Engineer: The target is a FeoA domain protein from Eubacteriales: MRPRSIRRPEKRKEPRRNEGKMMPLTLAEAGEENIIKKIGGKQEVKSHLETLGFVVGGTVTVVNAIGGNVIVNVKESRIAVSREMAQKIMI

The starting nanobody is: EVQLVESGGGLVQPGGSLTLSCAASGFTVSSFLMAWYRQAPGKKRELVAYIDIDGDTDYMKSVKGRFTISRDNAKNSVYLQMNSLRAEDTAVYYCAAADLDRLEPYWGQGTLVTVSS

Predicted structure:
């Protein structure tokens, strides 16, 4: 069984003002690909997330949630991120 | 059982103020990112403001400076102080708790805010 389709996280509708929505990854719809707009939090949080592959301009998709973690696709890898860390990834 | 109950909505004149409350049960509000959304008739639901687990907040551009989200852990509640209300703020406002264990937030029933011009 395969997903219905792969879609880009932003089908930009240029009529919108430049402030689209910027929200924590923990509020994202599962299965939707998103562009990372900002990494928040204290320096150690930012460094940890960057080490895991989360970078501004990169993509991220929430795949699942289990055991207090968000499972995401980033840079073609599936990794688990705590909800405390995931809330600092702005999309 | 998780429940979110909004209150405080009503009819207010432009320029007026309202405070929305969201009383939570079944979980501790400081353990989750909490948010307010709103939905005007014929429009999609949009994120208004959030307060994360660490207490950091942010707002949609059109309400920044006018709305303030806050959290009272002793009352296990979240609030939205709405000042300088405008007609475009008319909507049903929903409290939400981010809970990725379910792949979607928990939602309250909503409370109607009407700003009459």
């Amino acid at each position: 069984m395969r997903p219905r389709s792969i879609r880009r996280p932003e089908k930009r509708k240029e009529p919108r003002r430049n402030e689209g929505k910027m929200m924590p990854l923990t509020l994202a719809e599962a299965g939707e690909e998103n562009i990372i707009k900002k990494i928040g939090g204290k320096q150690e949080v930012k460094s940890h997330l960057e080490t895991l592959g989360f970078v501004v301009g990169g993509t991220v998709t929430v795949v699942n949630a289990i055991g207090g973690n968000v499972i995401v696709n980033v840079k073609e890898s599936r990794i688990a991120v705590s909800r405390e860390m995931a809330q600092k990834i702005m999309i | 059982e998780v429940q979110l109950v909004e209150s405080g909505g009503g009819l207010v004149q432009p320029g007026g103020s309202l405070t929305l409350s969201c009383a939570a049960s079944g979980f501790t509000v400081s353990s989750f990112l909490m948010a307010w959304y709103r939905q005007a008739p014929g429009k999609k639901r949009e994120l208004v403001a959030y307060i994360d687990i660490d207490g950091d907040t942010d707002y949609m551009k059109s309400v920044k400076g006018r709305f303030t989200i806050s959290r009272d852990n002793a009352k296990n509640s979240v609030y939205l102080q709405m000042n300088s209300l405008r007609a475009e703020d008319t909507a049903v406002y929903y409290c939400a708790a981010a809970d990725l264990d379910r792949l979607e937030p928990y939602w309250g029933q909503g409370t109607l805010v009407t700003v009459s011009s």

How does it sit?

Analyst: All structures and binding changes here are predictions, not measurements. Numbering is sequential along each chain. Binder Leu33, Ala35, Leu47 and Tyr50 cover a hydrophobic patch formed by target Met23, Pro24 and Leu27. In CDR2, Asp52, Asp54 and Asp56 form salt bridges with target Lys88, while CDR3 rests on target Thr26, Ala30 and Asn64.

Engineer: What happens to binding with p.Leu33Arg, p.Asp52Lys and p.Leu100His?

Analyst: It likely drops sharply, and no reliable pose emerges. Binder Leu33 covered target Pro24 and Leu27, and Asp52 paired with target Lys88. Positive charge probably suits neither site, though the mutations aren't separated.

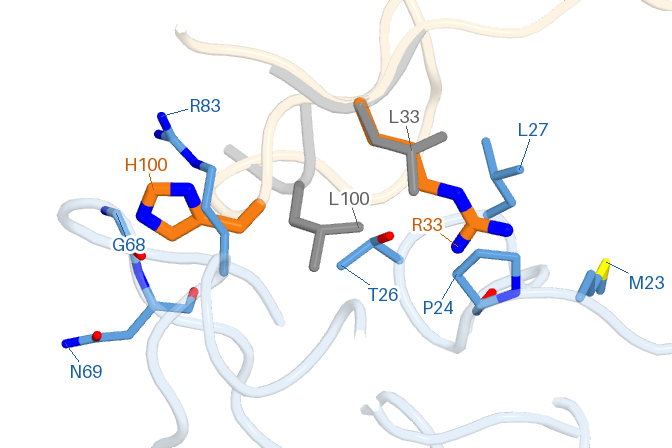
Mutations p.Leu33Arg and p.Leu100His overlaid on the earlier pose, old side chains gray and new orange, with target Pro24, Leu27 and Arg83 blue. These views use one predicted model apiece and draw its polar contacts as dashes; only those that persist from model to model count as bonds in the text.

Engineer: With p.Tyr50Met and p.Asp54Glu, would the complex be more or less stable?

Analyst: Much less stable, by prediction, with no dependable pose. Binder Tyr50 lay against target Pro24, and Asp54 engaged target Gln87 and Lys88. Losing the ring or lengthening the acid could disturb that fit.

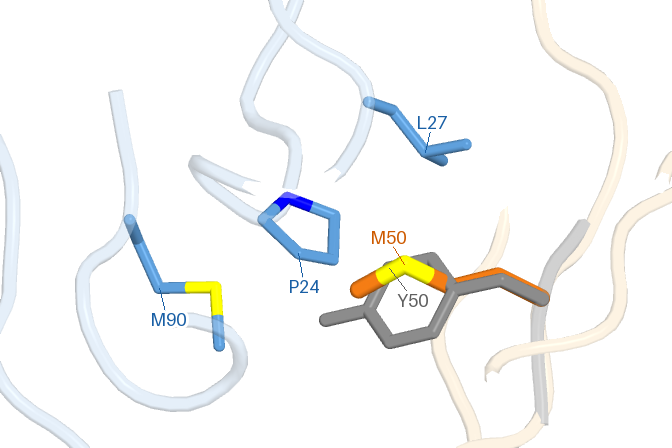
Mutation p.Tyr50Met overlaid near target Pro24, Leu27 and Met90.

Engineer: Does the p.Tyr50Trp, p.Asp52Thr and p.Asp101Tyr variant bind less or more avidly than the running best?

Analyst: Far less avidly, as modelled, and its placement is uncertain. Threonine lacks the charge that paired with target Lys88, and tryptophan may crowd target Pro24.

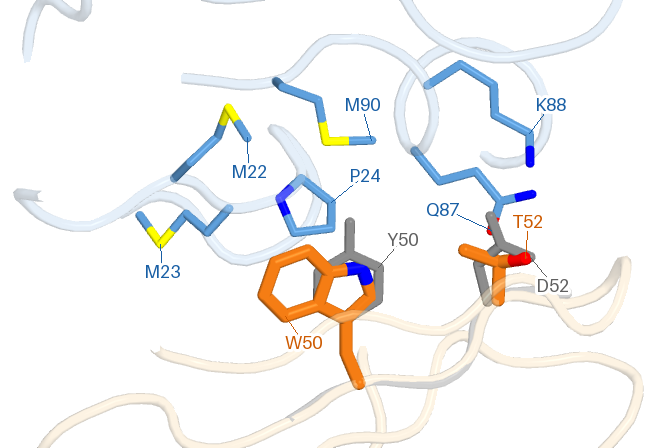
Mutations p.Tyr50Trp and p.Asp52Thr overlaid near target Pro24, Gln87 and Lys88.

Engineer: Does p.Leu103Pro tend to improve or spoil binding?

Analyst: Here it spoils predicted binding badly. Leucine nestled against target Ala30 and Asn64, whereas the variant has no convincing pose. Proline restricts the backbone, perhaps in a way this version of CDR3 cannot accommodate.

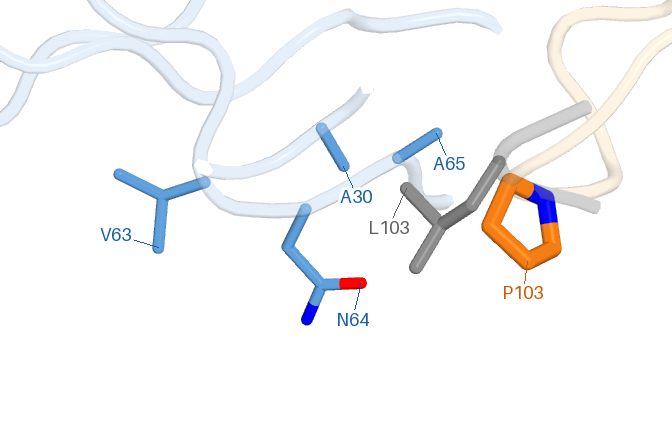
Mutation p.Leu103Pro overlaid near target Ala30 and Asn64.

Engineer: Do p.Leu100Ile and p.Asp101Ser bring stronger binding?

Analyst: No, predicted binding weakens. Binder residue 100, previously without lasting contact, now meets target Thr26, Val70 and Arg83. Residue 101, which grazed target residues 65–68 and Arg83, now brushes only Ala65. The pose shifts, so added packing need not mean a better fit.

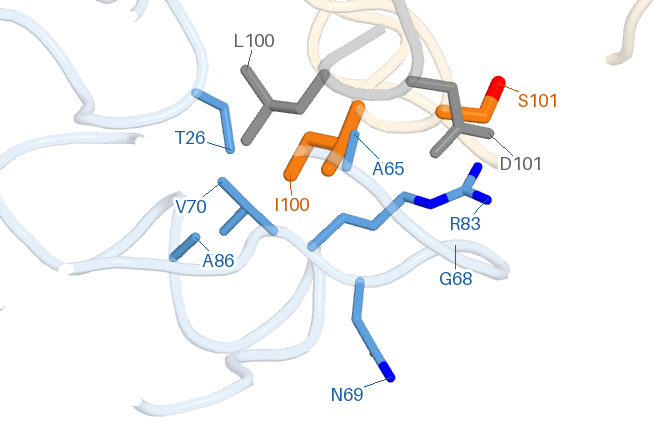
Mutations p.Leu100Ile and p.Asp101Ser near target Thr26, Ala65 and Arg83, with the old binder overlaid on the new pose.

Engineer: Classify binding with p.Ile53Thr, p.Asp54Glu and p.Pro105Glu as increased, decreased or unchanged.

Analyst: Greatly decreased in the prediction, with no trustworthy pose. Binder Ile53 leaned on target Arg83, Glu84 and Gln87, and threonine offers less nonpolar surface. Binder Glu105 might also bring unwelcome charge toward target Leu27.

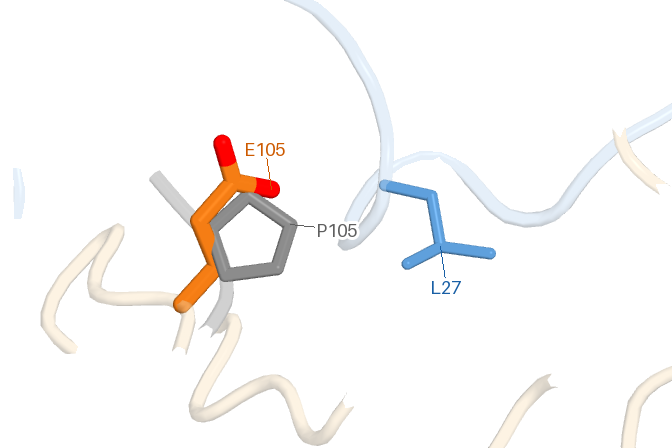
Mutation p.Pro105Glu overlaid near target Leu27.

Engineer: What happens with p.Tyr50Ser and p.Ile53Leu?

Analyst: Predicted binding falls steeply, leaving the pose unresolved. Serine removes the ring from target Pro24, while leucine changes the branching against the target's Arg83–Gln87 stretch. Either could loosen the packing.

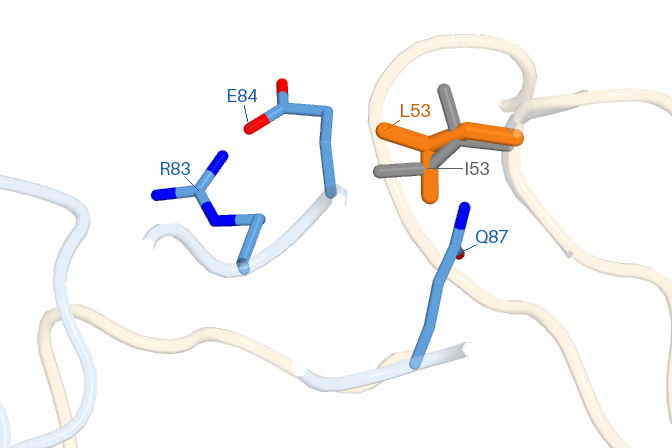
Mutation p.Ile53Leu overlaid near target Arg83, Glu84 and Gln87.

Engineer: Would p.Glu104Ser make the complex more or less stable?

Analyst: More stable, as computed, so this becomes the running best. Neither the glutamate nor the serine touches the target consistently, so direct contacts don't explain the gain.

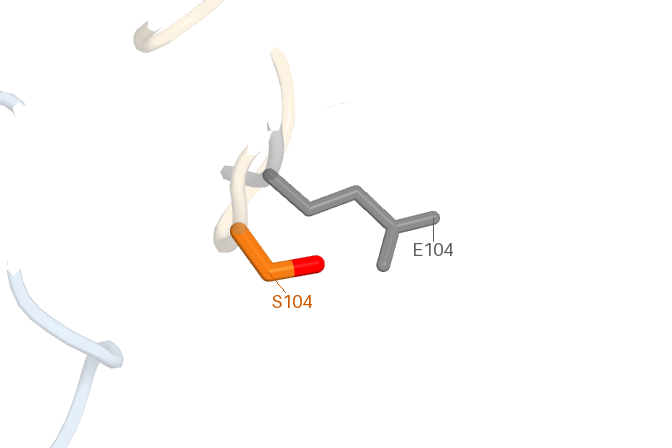
Mutation p.Glu104Ser, with no target residue close enough to draw.

Engineer: Is binding less or more avid with p.Phe32Glu, p.Asp52Trp and p.Pro105Phe?

Analyst: Much less avid, by prediction, and no clear pose remains. Binder Phe32 rested on target Arg83, and Pro105 on target Leu27. Both are altered, and tryptophan cannot keep the salt bridge to target Lys88, so blame may be shared.

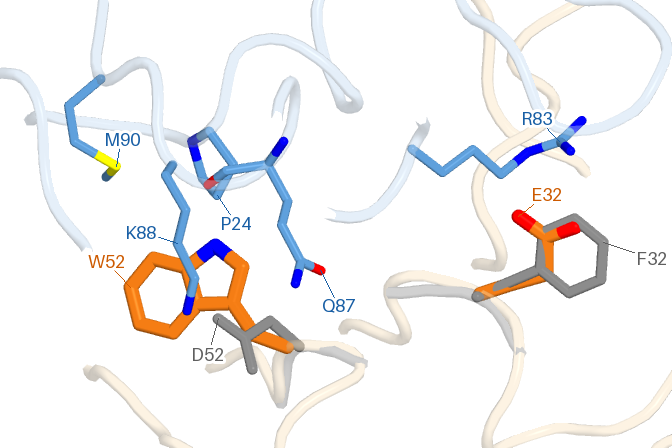
Mutations p.Asp52Trp and p.Phe32Glu overlaid near target Arg83, Gln87 and Lys88.

Engineer: Do p.Asp54Phe and p.Asp101Met improve or spoil binding?

Analyst: They are expected to spoil it severely, and the placement is unreliable. In the running best, Asp54 pairs with target Lys88, while Asp101 pairs with target Arg83 and hydrogen-bonds to the target's Gly67 backbone. Nonpolar side chains presumably forfeit these links.

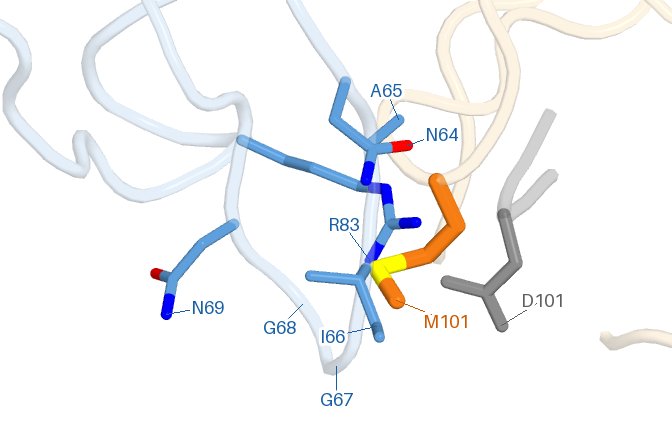
Mutation p.Asp101Met overlaid near target Gly67 and Arg83.

Engineer: Do p.Asp99Ser, p.Leu100Pro and p.Leu103Pro bring stronger binding than the running best?

Analyst: Yes, stronger binding is predicted, and all three carry forward. Binder residue 99 loses its salt bridge to target Arg83, which residue 100 still only skims. Pro103 keeps the packing on target Ala30 and Asn64 but loses the backbone hydrogen bond to Ala30. Elsewhere, binder Tyr37 replaces Leu47 against target Leu27, and Ser104 hydrogen-bonds to target Glu29. Since p.Leu103Pro alone hurt the starting design, its effect seems to depend on the surrounding loop.

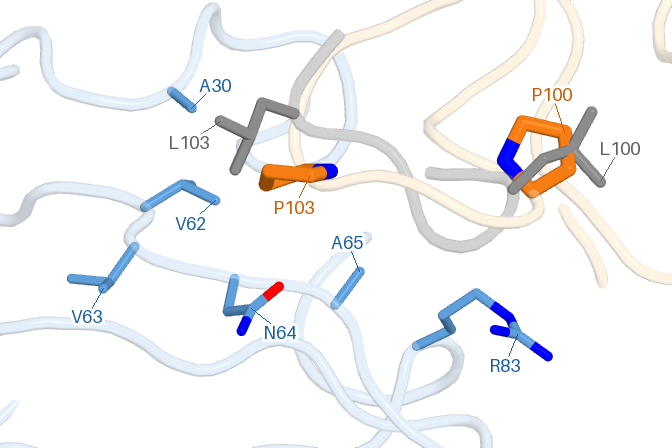
Mutations p.Leu103Pro and p.Leu100Pro near target Ala30, Asn64 and Arg83.

Engineer: Classify the effect of p.Asp52Arg on binding.

Analyst: Strongly decreased, as modelled. Arginine hydrogen-bonds to the target's Gln87 backbone, but puts positive charge beside target Lys88, probably turning attraction into repulsion. Binder Asp54 also loses its hydrogen bond to Gln87, and Asp56 its bridge to Lys88.

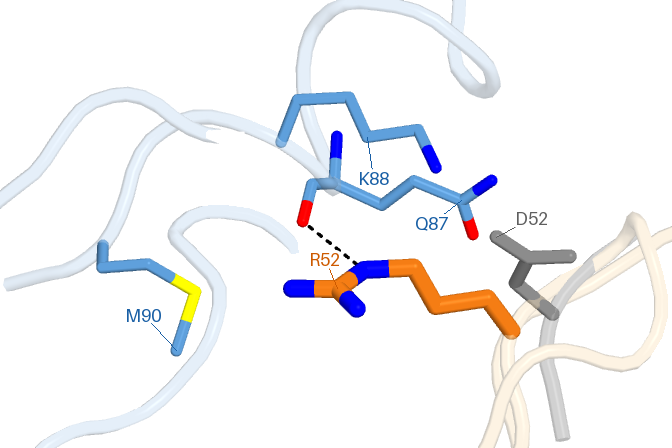
Mutation p.Asp52Arg near target Gln87, Lys88 and Met90.

Engineer: What happens with p.Phe32Ser and p.Pro105Leu?

Analyst: Predicted binding goes up, and both join the running best. Binder residue 32 trades packing on target Arg83 for a hydrogen bond, while Leu105 maintains contact with target Leu27. Binder Pro100 and Arg102 gain backbone hydrogen bonds to target Gly68 and Ala65, respectively. Binder Leu47 switches from target Met23 to Leu27, and the Tyr37 and Ser104 contacts lapse. CDR3 may sit better, but neither mutation earns the credit alone.

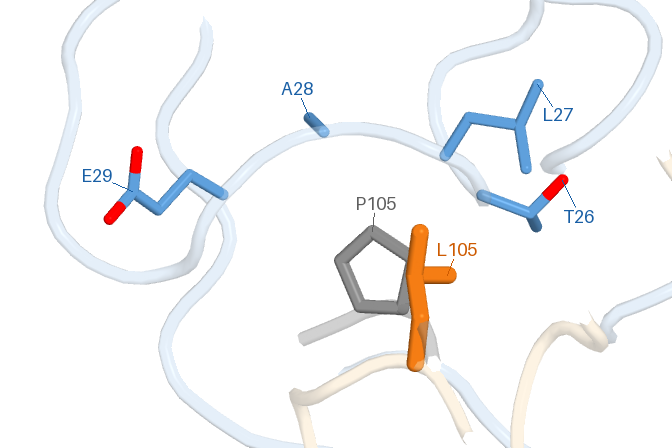
Mutation p.Pro105Leu near target Thr26, Leu27 and Glu29.

Engineer: With p.Tyr50Lys and p.Pro103Trp, would the complex be more or less stable?

Analyst: Far less stable in the prediction, without a credible pose. Lysine puts charge where a ring met target Pro24, and tryptophan may be too bulky against target Ala30 and Asn64.

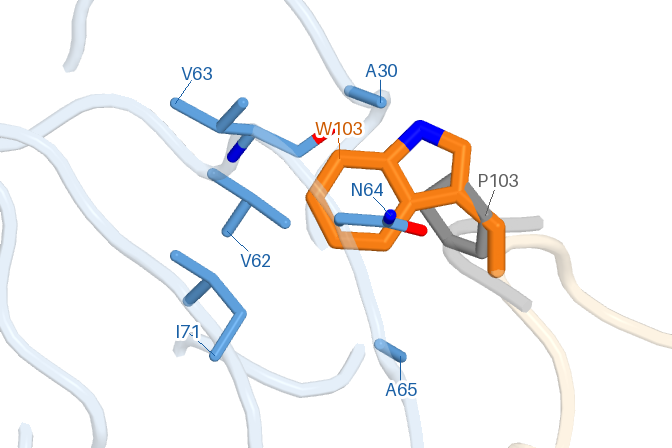
Mutation p.Pro103Trp overlaid near target Ala30 and Asn64.

Engineer: Does the p.Asp52Thr variant bind less or more avidly?

Analyst: Much less avidly, as computed. Threonine still touches target Gln87, but binder positions 52 and 56 both lose their salt bridges to target Lys88. This step suggests that simply removing the charge is costly, even without reversing it.

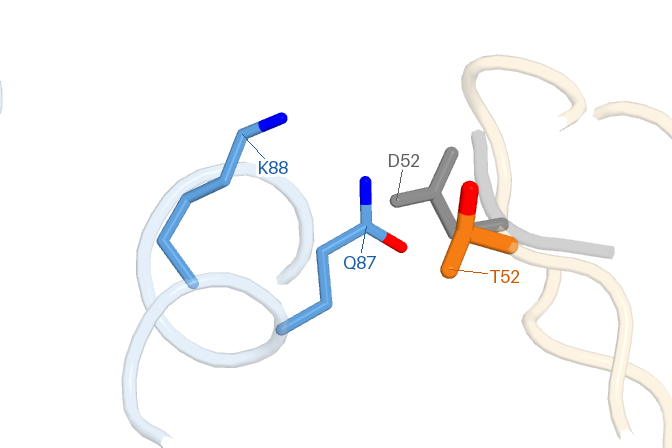
Mutation p.Asp52Thr near target Gln87 and Lys88.

Engineer: Do p.Asp52Thr, p.Asp54Tyr and p.Arg102Met improve or spoil binding?

Analyst: They greatly spoil predicted binding. The binder adopts a different pose, perhaps because two acids facing target Lys88 are gone. Its Thr52 only grazes target Asn69, Tyr54 finds no lasting partner, and residue 102 exchanges its backbone bond with target Ala65 for one with target Arg78.

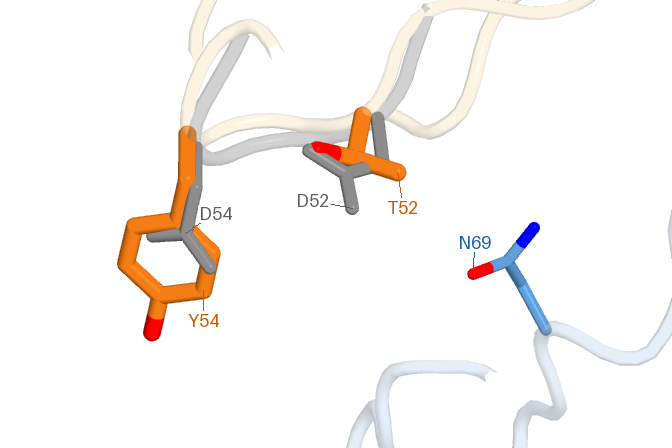
Mutations p.Asp52Thr and p.Asp54Tyr with target Asn69, the old binder overlaid on the new pose.

Engineer: Does p.Tyr50Met alone bring stronger binding?

Analyst: No, modelled binding weakens drastically, and the pose becomes doubtful. Methionine is hydrophobic but flexible, which suggests that target Pro24 favors the particular shape of tyrosine's flat ring.

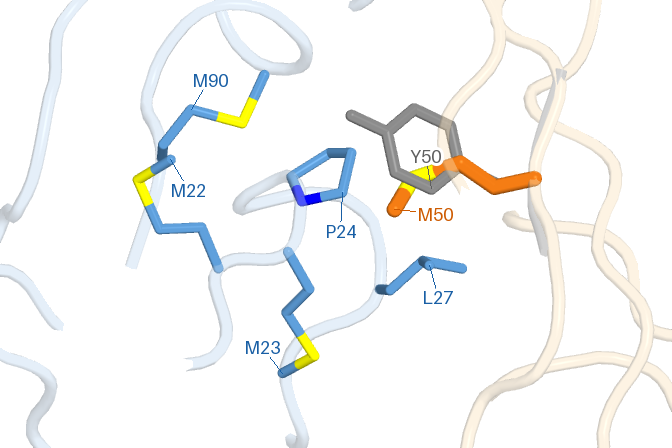
Mutation p.Tyr50Met overlaid near target Met23, Pro24 and Leu27.

Engineer: Classify the effect of p.Ser32Tyr, p.Ile53Tyr and p.Asp54Thr on binding.

Analyst: Sharply decreased, by prediction, with no assured placement. The tyrosines may crowd the target helix around Arg83, where binder Ser32 and Ile53 sat, and threonine cannot form a salt bridge with target Lys88.

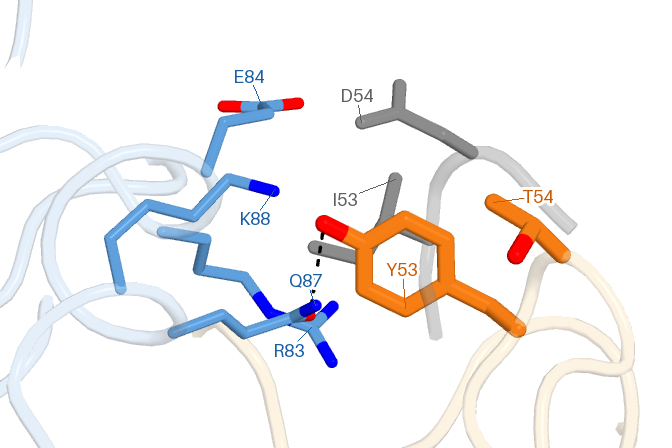
Mutations p.Ile53Tyr and p.Asp54Thr near target Arg83, Gln87 and Lys88.

Engineer: What happens with p.Leu33Arg, p.Tyr50Arg and p.Ser99Asn?

Analyst: Binding is expected to fall heavily, and no firm pose appears. Binder Ser99 made only glancing contact, so the likelier cause is two arginines replacing the packing on target Pro24 and Leu27.

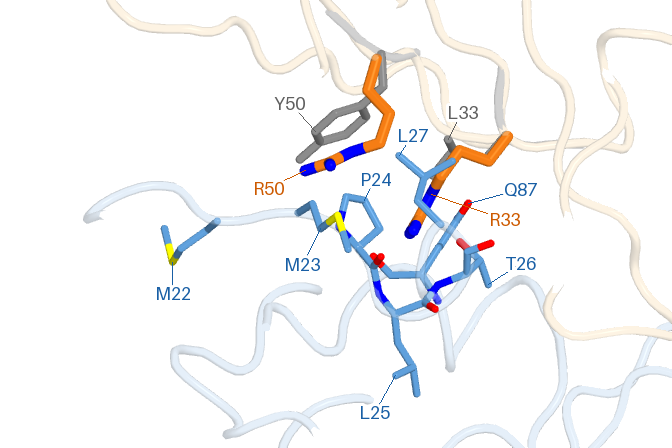
Mutations p.Leu33Arg and p.Tyr50Arg overlaid near target Pro24 and Leu27.

Engineer: Which design is best overall?

Analyst: The one carrying p.Phe32Ser, p.Asp99Ser, p.Leu100Pro, p.Leu103Pro, p.Glu104Ser and p.Pro105Leu. It ranks far above the start, with a confidently predicted interface: EVQLVESGGGLVQPGGSLTLSCAASGFTVSSSLMAWYRQAPGKKRELVAYIDIDGDTDYMKSVKGRFTISRDNAKNSVYLQMNSLRAEDTAVYYCAAASPDRPSLYWGQGTLVTVSS

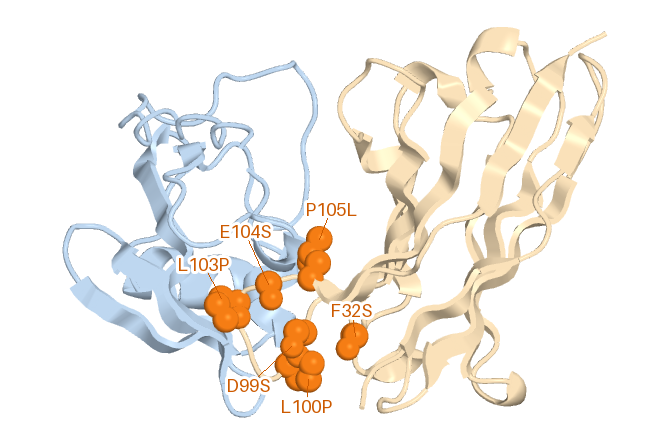
The final complex, target pale blue and binder pale orange, with side chains that differ from the start as orange spheres.

Engineer: What does this target want from a binder?

Analyst: The predictions favor aspartates at binder positions 52, 54 and 56 around target Lys88, with the clearest evidence for Asp52, and Ile53 against the same helix. They also favor uncharged packing over target Pro24 and Leu27, from binder Tyr50, Leu33, Ala35, Leu47 and Leu105.

The preferred binder offers target Arg83 a hydrogen bond from Ser32, and its CDR3 pairs backbone to backbone with target Ala65 and Gly68. That loop does better with serine than glutamate at 104, while its prolines at 100 and 103 are supported only in combination.

The predictions argue against neutralizing or reversing the acids facing target Lys88, putting charge on the hydrophobic patch, or replacing binder Tyr50. Large aromatics at binder positions 53 and 103 also look risky, though they appear only alongside other mutations.